The starting design was an antibody Fv against the VOC domain of 1,2-dihydroxynaphthalene dioxygenase from Pseudomonas putida. It sat across a helix, the loop after it and some neighboring strands. All structures and binding effects here were computed, not measured, so however plausible, they remain predictions.

Target: ELGYMGISVKDPDAWKSFAMNMLGLQVLDEGEKDRFYLRMDYWHHRIVVHHSAEDDLEYLGWRVAGKPEFEALGQKLIDAGYKIRVCDKVEAQERMVLGLMKTEDPGGNPTEIFWG

Starting design: VH: QVQLVQSGAEVKKPGSSVKVSCKASGGTLSSIAFHWVRQAPGQGLEWMGIIHLTGGITYYNQRFKGRVTITADESTSTAYMELSSLRSEDTAVYYCARALEKDYVPTGLAVWGQGTLVTVSS VL: DIVMTQTPLSLSVTPGQPASISCRSSQSVVDGNGVNFLHWYLQKPGQSPQLLIYEASNRASGVPDRFSGSGSGTDFTLKISRVEAEDVGVYYCMQDRELPFTFGQGTKLEIK

Here is the predicted structure of the unmutated complex.
């Protein structure tokens, strides 16, 4: 299931205004340097907005049910020949998840898998 | 700077097993994965497999599947490679290695252990 | 498995002269973003391999600028602009685009 996405934007204030006033999203700006969050439902966020020199799609985050499913999917990916990086606790906490894995899809696009 | 220090040389008889350790220290050890590579005398490099310290996710080169077991101890940042049913052809230097850290996928084997000579003879 | 083929397998070079080593892969090692998962290593006599070039063209830390890499997809080249005595050893290319990772056969560089 698609859980979140990361985008980068040149103008964070314009994006906050657009997200709130045009799209009706909740903006979560918790004082973090160079990022804020867009919330659409019960989850903390669905979109992570990063301040950057370029406007771009940075990554997609895919939710699995729990730790066993997370480990099984990681093993399935590596068995199929894909490289993975199992992230540490600090990186998982940055995404506000309990477990995080980074990889690339066949096209080289940044992809994240998480639980919790 | 991360360092990889391996266990010492071993002499083994055919049919036995060997377990080589590789301890990571220094630098940032988070999200580490250990690779194993061997080199028979006068021969090239042969990639054996990988273990991710967290989660224990492994891949074994099919040439060794069934005889190689790679494990890790997260509390000591140590990986182990065990090769069973040893033959004289398994005489080689066994290296552990670690890739360059990149955000999404690690690339290139940048850090190598000193190597562990395993000699299999009757 | 991706087969990596190096040529030549042996090279004898007069000090100060250039050297060139070719590496070909049986299938593409480039991703959709143009990143080449092709790396070069030097193993000096009696030592562990050391990373020279990563992702086809980037020098690893501490590697002299006389070493350069080029190529994309399936055809890659390592060049040494002026060979020095300390460059003696065996050079390997390696792909890590997909598992299992594979090395070329090695190219032994000697000084004339």
């Amino acid at each position: 299931e698609l859980g979140y996405m990361g985008i980068s934007v040149k103008d964070p204030d314009a994006w906050k205004s657009f997200a709130m006033n045009m799209l009706g999203l909740q903006v979560l700006d918790e004082g973090e340097k160079d990022r804020f969050y867009l919330r659409m439902d019960y989850w903390h966020h669905r979109i992570v907005v990063h301040h950057s020199a370029e406007d771009d799609l940075e990554y997609l985050g895919w939710r699995v049910a729990g730790k066993p499913e997370f480990e099984a999917l990681g093993q399935k990916l590596i068995d199929a020949g894909y490289k993975i990086r199992v992230c540490d606790k600090v990186e998982a906490q940055e995404r506000m998840v309990l477990g995080l894995m980074k990889t690339e899809d066949p096209g080289g696009n940044p992809t994240e898998i998480f639980w919790g | 700077q991360v360092q990889l220090v391996q266990s010492g040389a071993e002499v083994k008889k055919p049919g036995s097993s060997v377990k080589v350790s590789c301890k990571a220290s220094g630098g940032t050890l988070s999200s580490i994965a250990f690779h194993w590579v061997r080199q028979a005398p006068g021969q090239g490099l042969e990639w054996m497999g990988i273990i991710h310290l967290t989660g224990g996710i492994t891949y074994y080169n099919q040439r060794f599947k069934g005889r190689v077991t790679i494990t890790a101890d997260e509390s000591t940042s140590t990986a182990y490679m065990e090769l069973s049913s040893l033959r004289s052809e398994d005489t080689a230097v066994y290296y552990c290695a670690r890739a360059l850290e990149k955000d999404y996928v690690p690339t290139g084997l940048a850090v190598w252990g000193q190597g562990t000579l395993v000699t299999v003879s009757s | 498995d991706i087969v990596m083929t190096q040529t030549p397998l042996s090279l004898s070079v007069t000090p100060g002269q250039p050297a060139s080593i070719s590496c070909r892969s049986s299938q593409s090692v480039v991703d959709g973003n143009g990143v080449n998962f092709l790396h070069w290593y030097l193993q000096k006599p009696g030592q562990s391999p050391q990373l020279l070039i990563y992702e086809a063209s980037n020098r690893a830390s501490g590697v002299p600028d006389r070493f350069s890499g080029s190529g994309s997809g399936t055809d890659f080249t390592l060049k040494i602009s002026r060979v020095e005595a300390e460059d003696v050893g065996v050079y390997y290319c390696m792909q890590d685009r997909e598992l299992p990772f594979t090395f070329g056969q090695g190219t032994k560089l000697e000084i004339k």

HC and LC mark the binder's heavy and light chains, and residues without a prefix belong to the target. Numbering is sequential along each chain.

In CDR-H2, HC I57 and HC Y59 lay on the helix around I78, with HC H52 against I84 and V86. CDR-H3 made backbone hydrogen bonds to K83 and R85 and placed HC Y104 on the strands. LC D96 formed a salt bridge with K83, and LC L99 rested on I78 and G81.

## Round 1: HC T54I, LC L99M

HC T54 touched V86, and LC L99 touched I78 and G81. Introducing isoleucine and methionine left predicted affinity about unchanged, so the starting design stayed as the reference, the best so far, on which each round was built. HC I54 added D88, while LC M99 kept I78 but lost G81. Gains and losses may have cancelled.

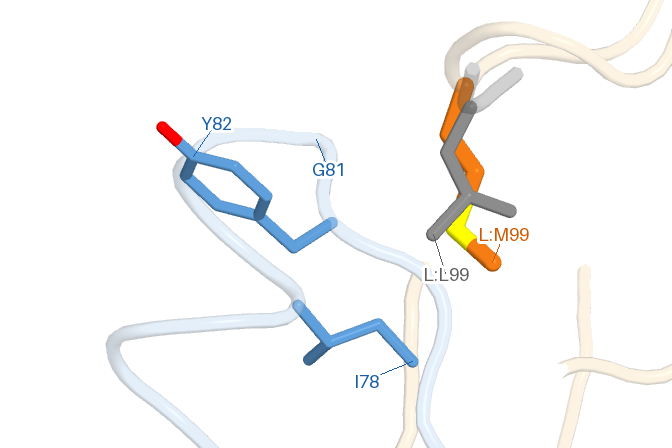
LC L99M near I78, G81 and Y82, with the old side chain gray, the new one orange and target residues blue. Dashes in these pictures mark polar contacts in a single prediction; only those that persist from model to model count as bonds in the text.

## Round 2: LC G32A, LC L99R

LC G32 grazed G107 and G108, while LC L99 lay on I78 and G81. This pair was flagged as probably looser than the reference. No reliable pose emerged, but a charge beside hydrophobic I78 and positive K83 was a plausible cause.

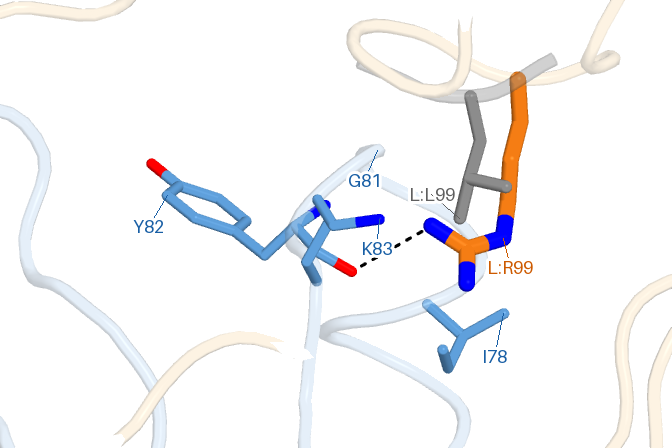
LC L99R near I78, G81, Y82 and K83.

## Round 3: HC S31F, HC H52Y

HC S31 skimmed V86, C87 and D88. HC H52 contacted I84 and V86 and hydrogen-bonded to the I84 backbone. With both mutations, binding was predicted to be comparable. The pose was too uncertain to show how the rings fitted.

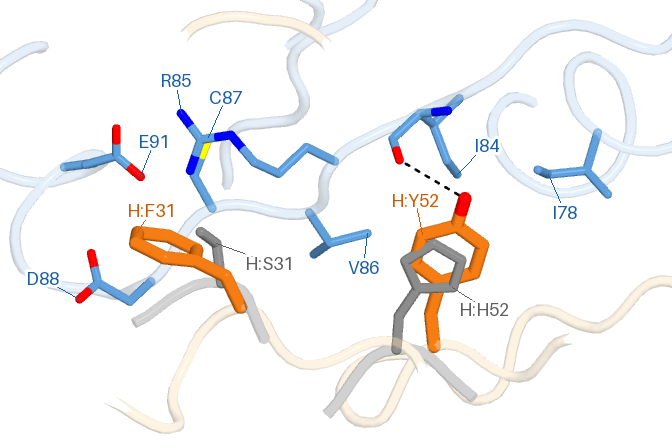
HC H52Y and HC S31F near I78, I84 through D88, and E91.

## Round 4: HC Y104F, LC D96E

HC Y104 lay against target K102, P110 and E112, hydrogen-bonding to the last, and LC D96 paired with K83. Together, the mutations compromised modelled affinity and left the pose uncertain. Either removing the hydroxyl or lengthening the acid could have been responsible.

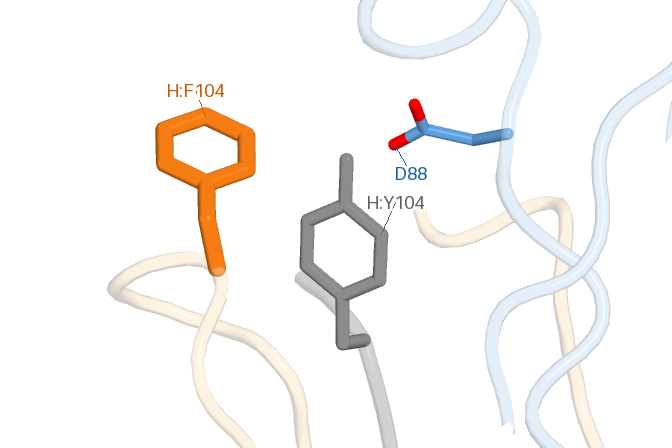
HC Y104F with D88, the old binder superimposed on the new pose.

## Round 5: HC Y104H, LC R97M

Histidine replaced the tyrosine on the strands, and methionine replaced LC R97, which only brushed G81, K83 and P106. The reference was expected to remain the better binder. There was no dependable pose, though a smaller, more polar ring might have covered P110 less well.

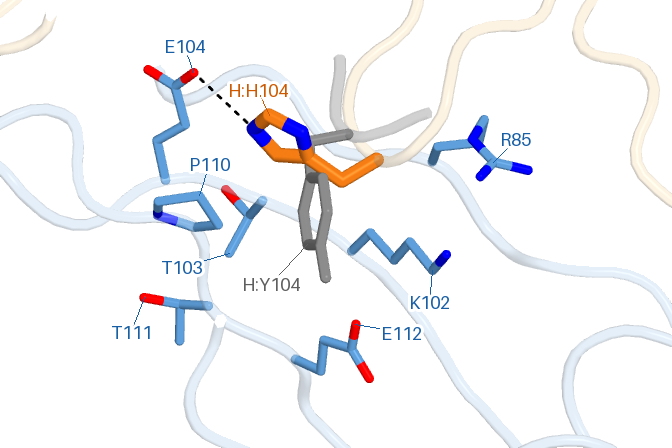
HC Y104H near target R85, K102, E104, P110 and E112.

## Round 6: HC L29S, LC L99Y

HC L29 had no consistent target contact, and LC L99 touched I78 and G81. Introducing serine and tyrosine increased predicted affinity, and this design became the reference. LC Y99 kept both contacts and added K83, probably because a broad ring can cover both isoleucine and the aliphatic part of lysine. HC L29S still made no lasting contact but may have contributed.

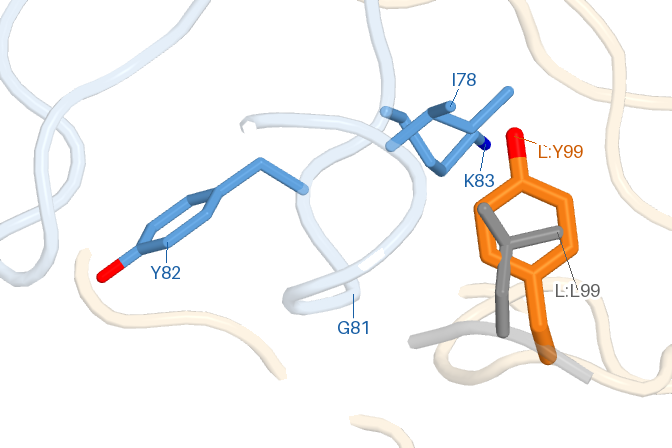
LC L99Y near I78, G81, Y82 and K83.

## Round 7: HC Y59F, HC D103E

HC Y59 rested on I78 and D79. HC D103 formed salt bridges with target R85 and K102, close to the like-charged E91. The mutant came out as probably looser than the reference. HC F59 kept its contacts, but HC E103 lost the R85 salt bridge. The longer acid may have fitted poorly, although the missing tyrosine hydroxyl could also have mattered.

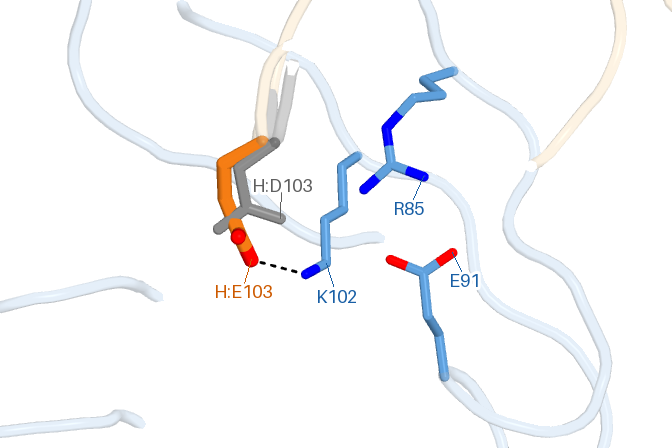
HC D103E near target R85, E91 and K102.

## Round 8: HC D103Q, HC P106E

HC D103 bridged target R85 and K102, while HC P106 leaned on R85 and bonded to K83 through its backbone. With these mutations, binding was likely to be comparable, by prediction. Both positions kept their backbone hydrogen bonds, but the salt bridges went. New bonds from HC Y104 to R85 and T111, or less repulsion from E91, may have compensated.

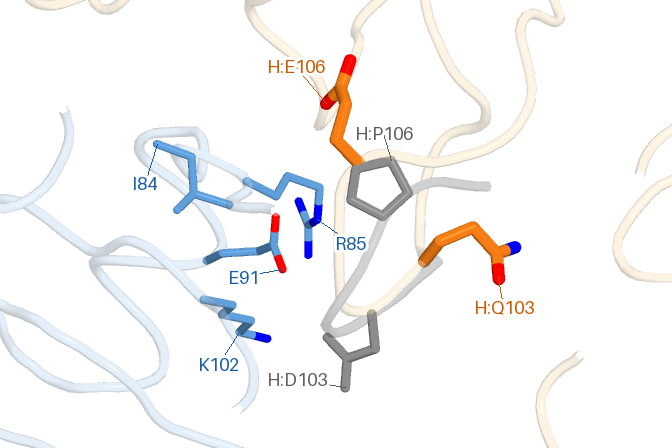
HC D103Q and HC P106E near target I84, R85, E91 and K102.

## Round 9: HC H52F, HC V105N

HC H52 engaged I84 and V86, and HC V105 contacted K83 and E104. With phenylalanine and asparagine, computed affinity was roughly conserved. HC F52 traded the I84 hydrogen bond for packing against R85, and HC N105 disengaged. A new salt bridge from HC K102 to D88 perhaps helped offset the losses.

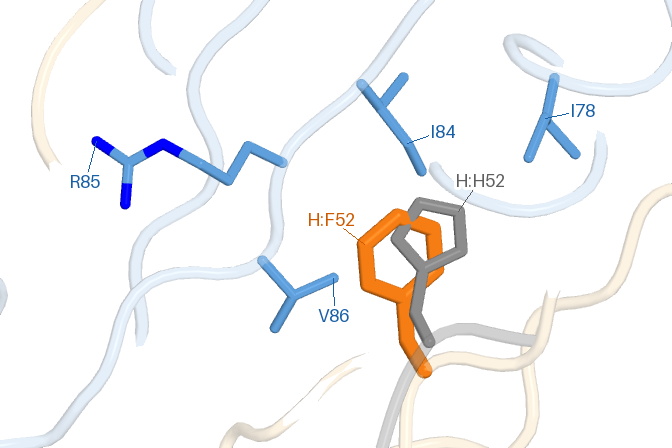
HC H52F near I78, I84, R85 and V86.

## Round 10: HC V105R, LC D96S

Both old residues held K83, HC V105 by packing and LC D96 by a salt bridge and backbone hydrogen bond. The reference was predicted to be by far the better binder. The mutant could not be placed reliably, but removing the lysine's counter-charge while adding a positive neighbor was probably costly.

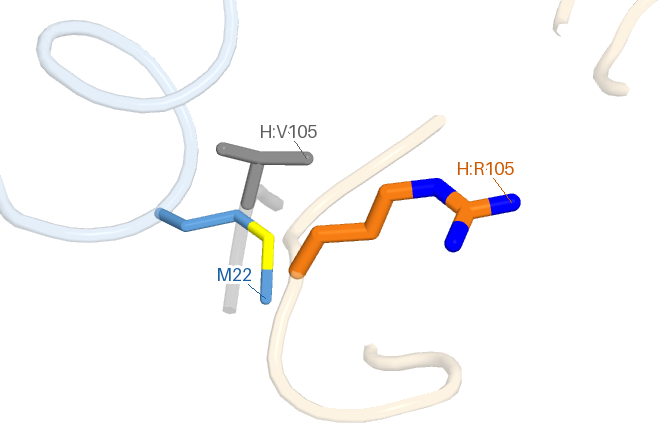
HC V105R with M22, the old binder superimposed on the new pose.

## Round 11: HC S30R

HC S30 sat against D88. Introducing arginine decreased predicted affinity. HC R30 gained a salt bridge with E91 and a backbone hydrogen bond with D88, but also approached R85. That repulsion, plus the cost of ordering a long side chain, may have outweighed the new bonds.

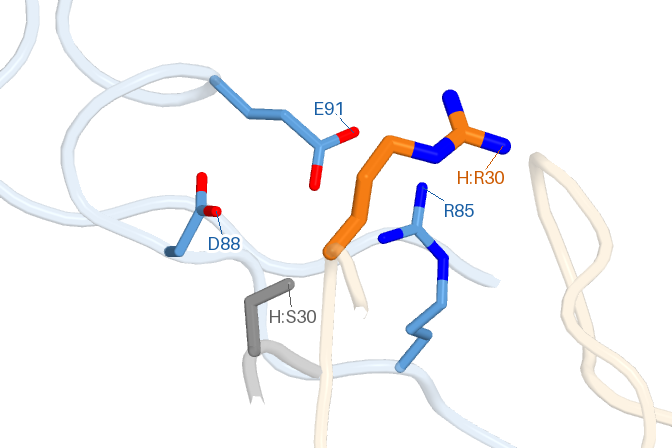
HC S30R near R85, D88 and E91, the old binder superimposed on the new pose.

## Round 12: LC Y99R

LC Y99 covered I78, G81 and K83. Arginine was flagged as probably far looser than the reference, with no trustworthy pose. This isolated the suspect residue from round 2, suggesting that the patch suited a neutral packing surface much better than a charge beside K83.

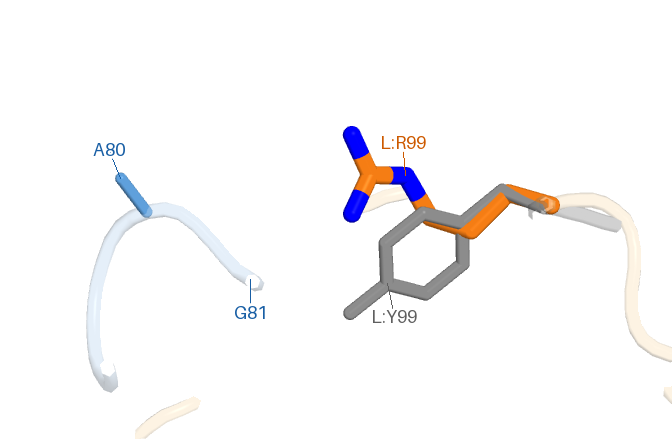
LC Y99R near A80 and G81, the old binder superimposed on the new pose.

## Round 13: HC Y104A

In this reference, HC Y104 spanned target K102, T103 and P110 through E112, hydrogen-bonding to E112. With alanine, binding was expected to be poorer. The pose was unresolved, but a methyl group presumably replaced neither the ring's surface nor its hydrogen bond.

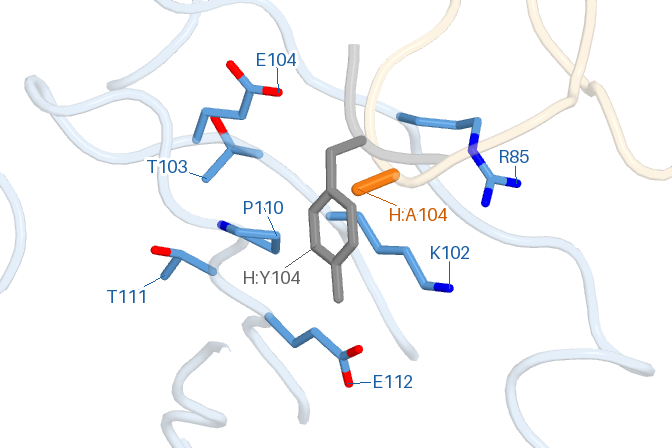
HC Y104A near target R85, K102 through E104, and P110 through E112.

## Round 14: HC S31D, LC F37W

HC S31 hydrogen-bonded to E91, and LC F37 just reached K83. The pair slightly compromised modelled affinity. HC D31 lost steady contact, possibly repelled by D88 and E91, while LC W37 only skimmed K83 and E104. Backbone-mediated bonds to I84 and R85 also disappeared, though HC E101 gained a salt bridge with R85.

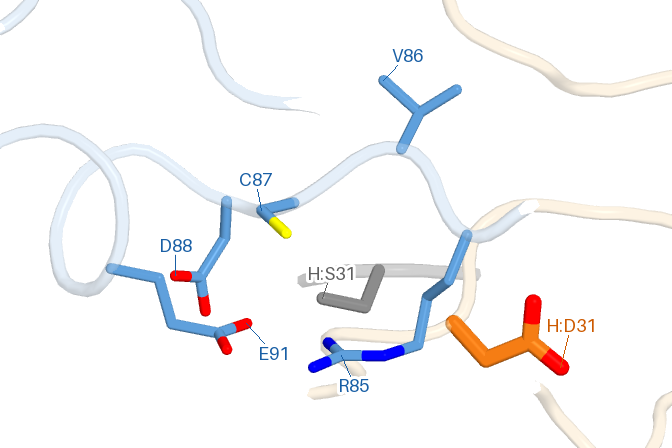
HC S31D near R85 through D88, and E91.

## Round 15: HC S31K, HC Y104L

Lysine replaced the serine bonded to E91, and leucine the tyrosine bonded to E112. The reference was predicted to bind far better. No convincing pose was found. Losing the tyrosine probably hurt again, and since the drop exceeded alanine's, the lysine or leucine's shape may have added a penalty.

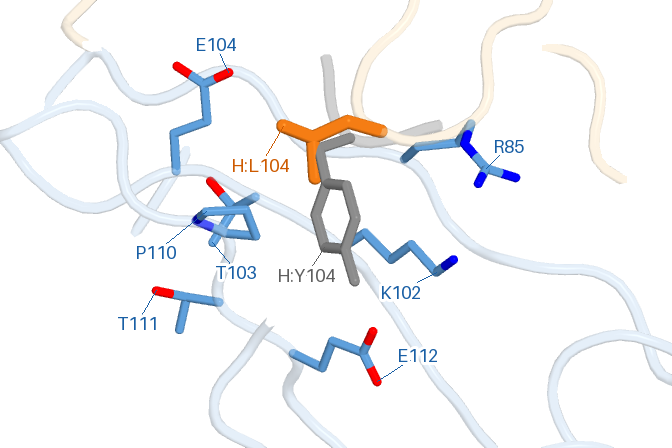
HC Y104L near target R85, K102, E104, P110 and E112.

## Round 16: HC T54I, LC V29L

HC T54 touched V86, and LC V29 had no stable target contact. Introducing isoleucine and leucine increased predicted affinity, making this the reference. HC I54 reached both V86 and D88. Nearby, HC S29 bonded to D88, and HC S31 bonded to the V86 backbone and contacted C87. Closer packing along this loop plausibly helped. However, HC T54I brought no net gain in round 1, so the background or LC L29, though still off the target, may have mattered.

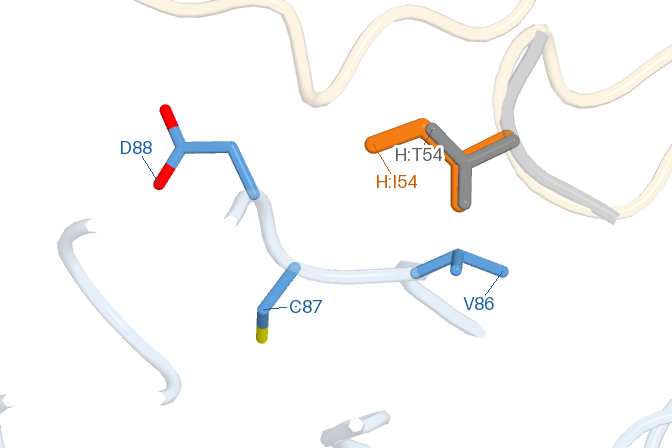
HC T54I near V86, C87 and D88.

## Round 17: HC I54F, LC N33K

HC I54 lay on V86 and D88, and LC N33 touched G108 and bonded to its backbone. This combination was rated as probably looser than the reference. LC K33 found hydrogen bonds to G107 and N109, but HC F54 lost V86, and HC S29 and HC S31 lost their bonds to D88, R85 and V86. The larger ring may have disturbed that fit, though neither mutation was tested alone.

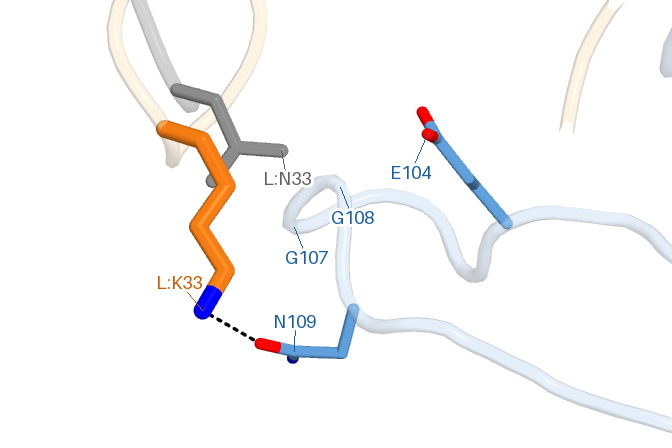
LC N33K near E104, G107, G108 and N109.

## Round 18: HC H52W, HC D103Q

HC H52 still engaged I84 and V86, and HC D103 bridged target R85 and K102. The mutant was predicted roughly to match the reference and was not kept. HC W52 exchanged the I84 hydrogen bond for contact with R85, and HC Q103 retained only its backbone bond to R85. As in round 8, the salt bridges appeared replaceable.

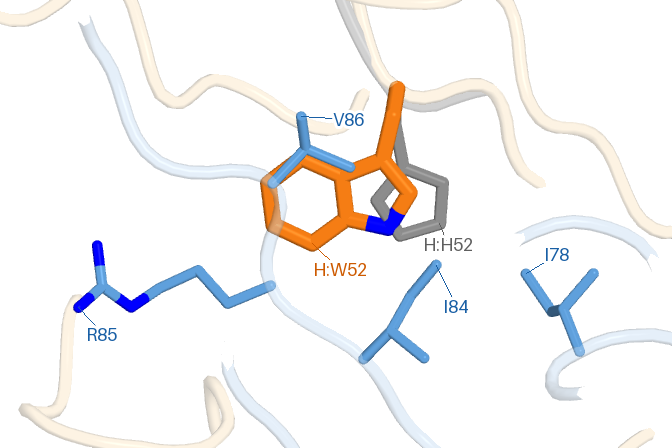
HC H52W near I78, I84, R85 and V86.

## Round 19: LC G32A

LC G32 made only glancing contact with G107. With alanine, binding was predicted to be slightly better, and the mutation was kept. LC A32 settled against G107, its methyl perhaps filling a small gap, while LC F101 lost contact with K83. This further implicated the arginine in round 2.

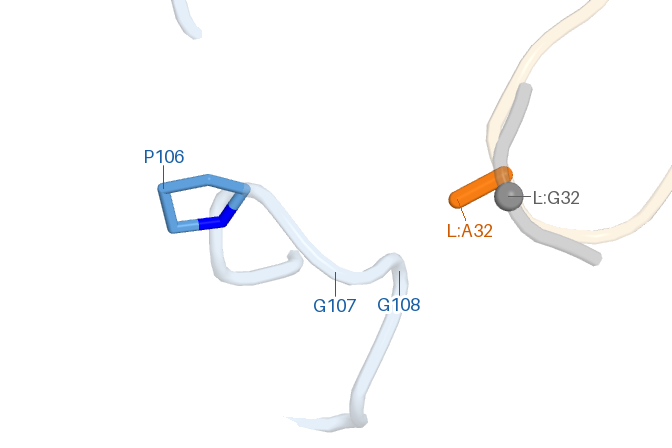
LC G32A near P106, G107 and G108.

## The resulting design and the target's preferences

The best design was that of round 19, carrying HC L29S, HC T54I, LC V29L, LC G32A and LC L99Y. It was predicted to bind far better than the start, with moderate confidence in the modelled interface.

Final design: VH: QVQLVQSGAEVKKPGSSVKVSCKASGGTSSSIAFHWVRQAPGQGLEWMGIIHLIGGITYYNQRFKGRVTITADESTSTAYMELSSLRSEDTAVYYCARALEKDYVPTGLAVWGQGTLVTVSS VL: DIVMTQTPLSLSVTPGQPASISCRSSQSLVDANGVNFLHWYLQKPGQSPQLLIYEASNRASGVPDRFSGSGSGTDFTLKISRVEAEDVGVYYCMQDREYPFTFGQGTKLEIK

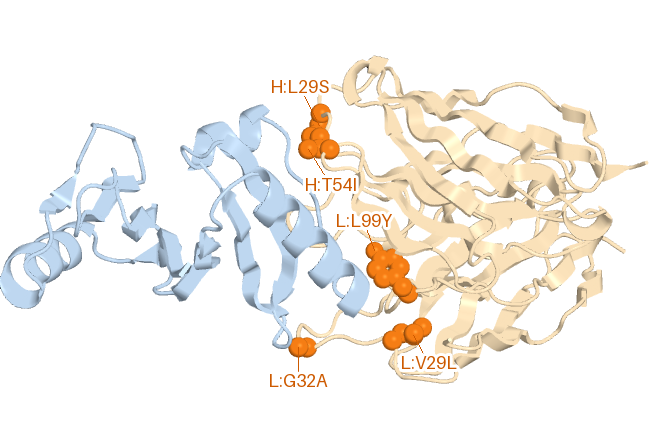
The whole final complex, with the target pale blue, the binder pale orange and side chains that differ from the start as orange spheres.

The predictions favored tyrosine at two anchors: HC 104, over target K102, P110 and E112, and LC 99, over I78 and K83. Every design that replaced HC Y104 fared worse. Around K83, they favored keeping the short acid LC D96, although it was only ever changed alongside another residue.

Along R85 to D88, the favored combination was small hydrogen-bonding serines at HC 29 and HC 31 with isoleucine at HC 54. Alanine at LC 32 added a little against G107. In paired mutations, HC 52 tolerated other aromatic rings and HC 103 tolerated glutamine, without net gain.

The predictions argued most clearly against arginine at LC 99 or HC 30, near the target's own positive K83 and R85. Overall, they favored close, neutral packing and preserved hydrogen bonds over added charges.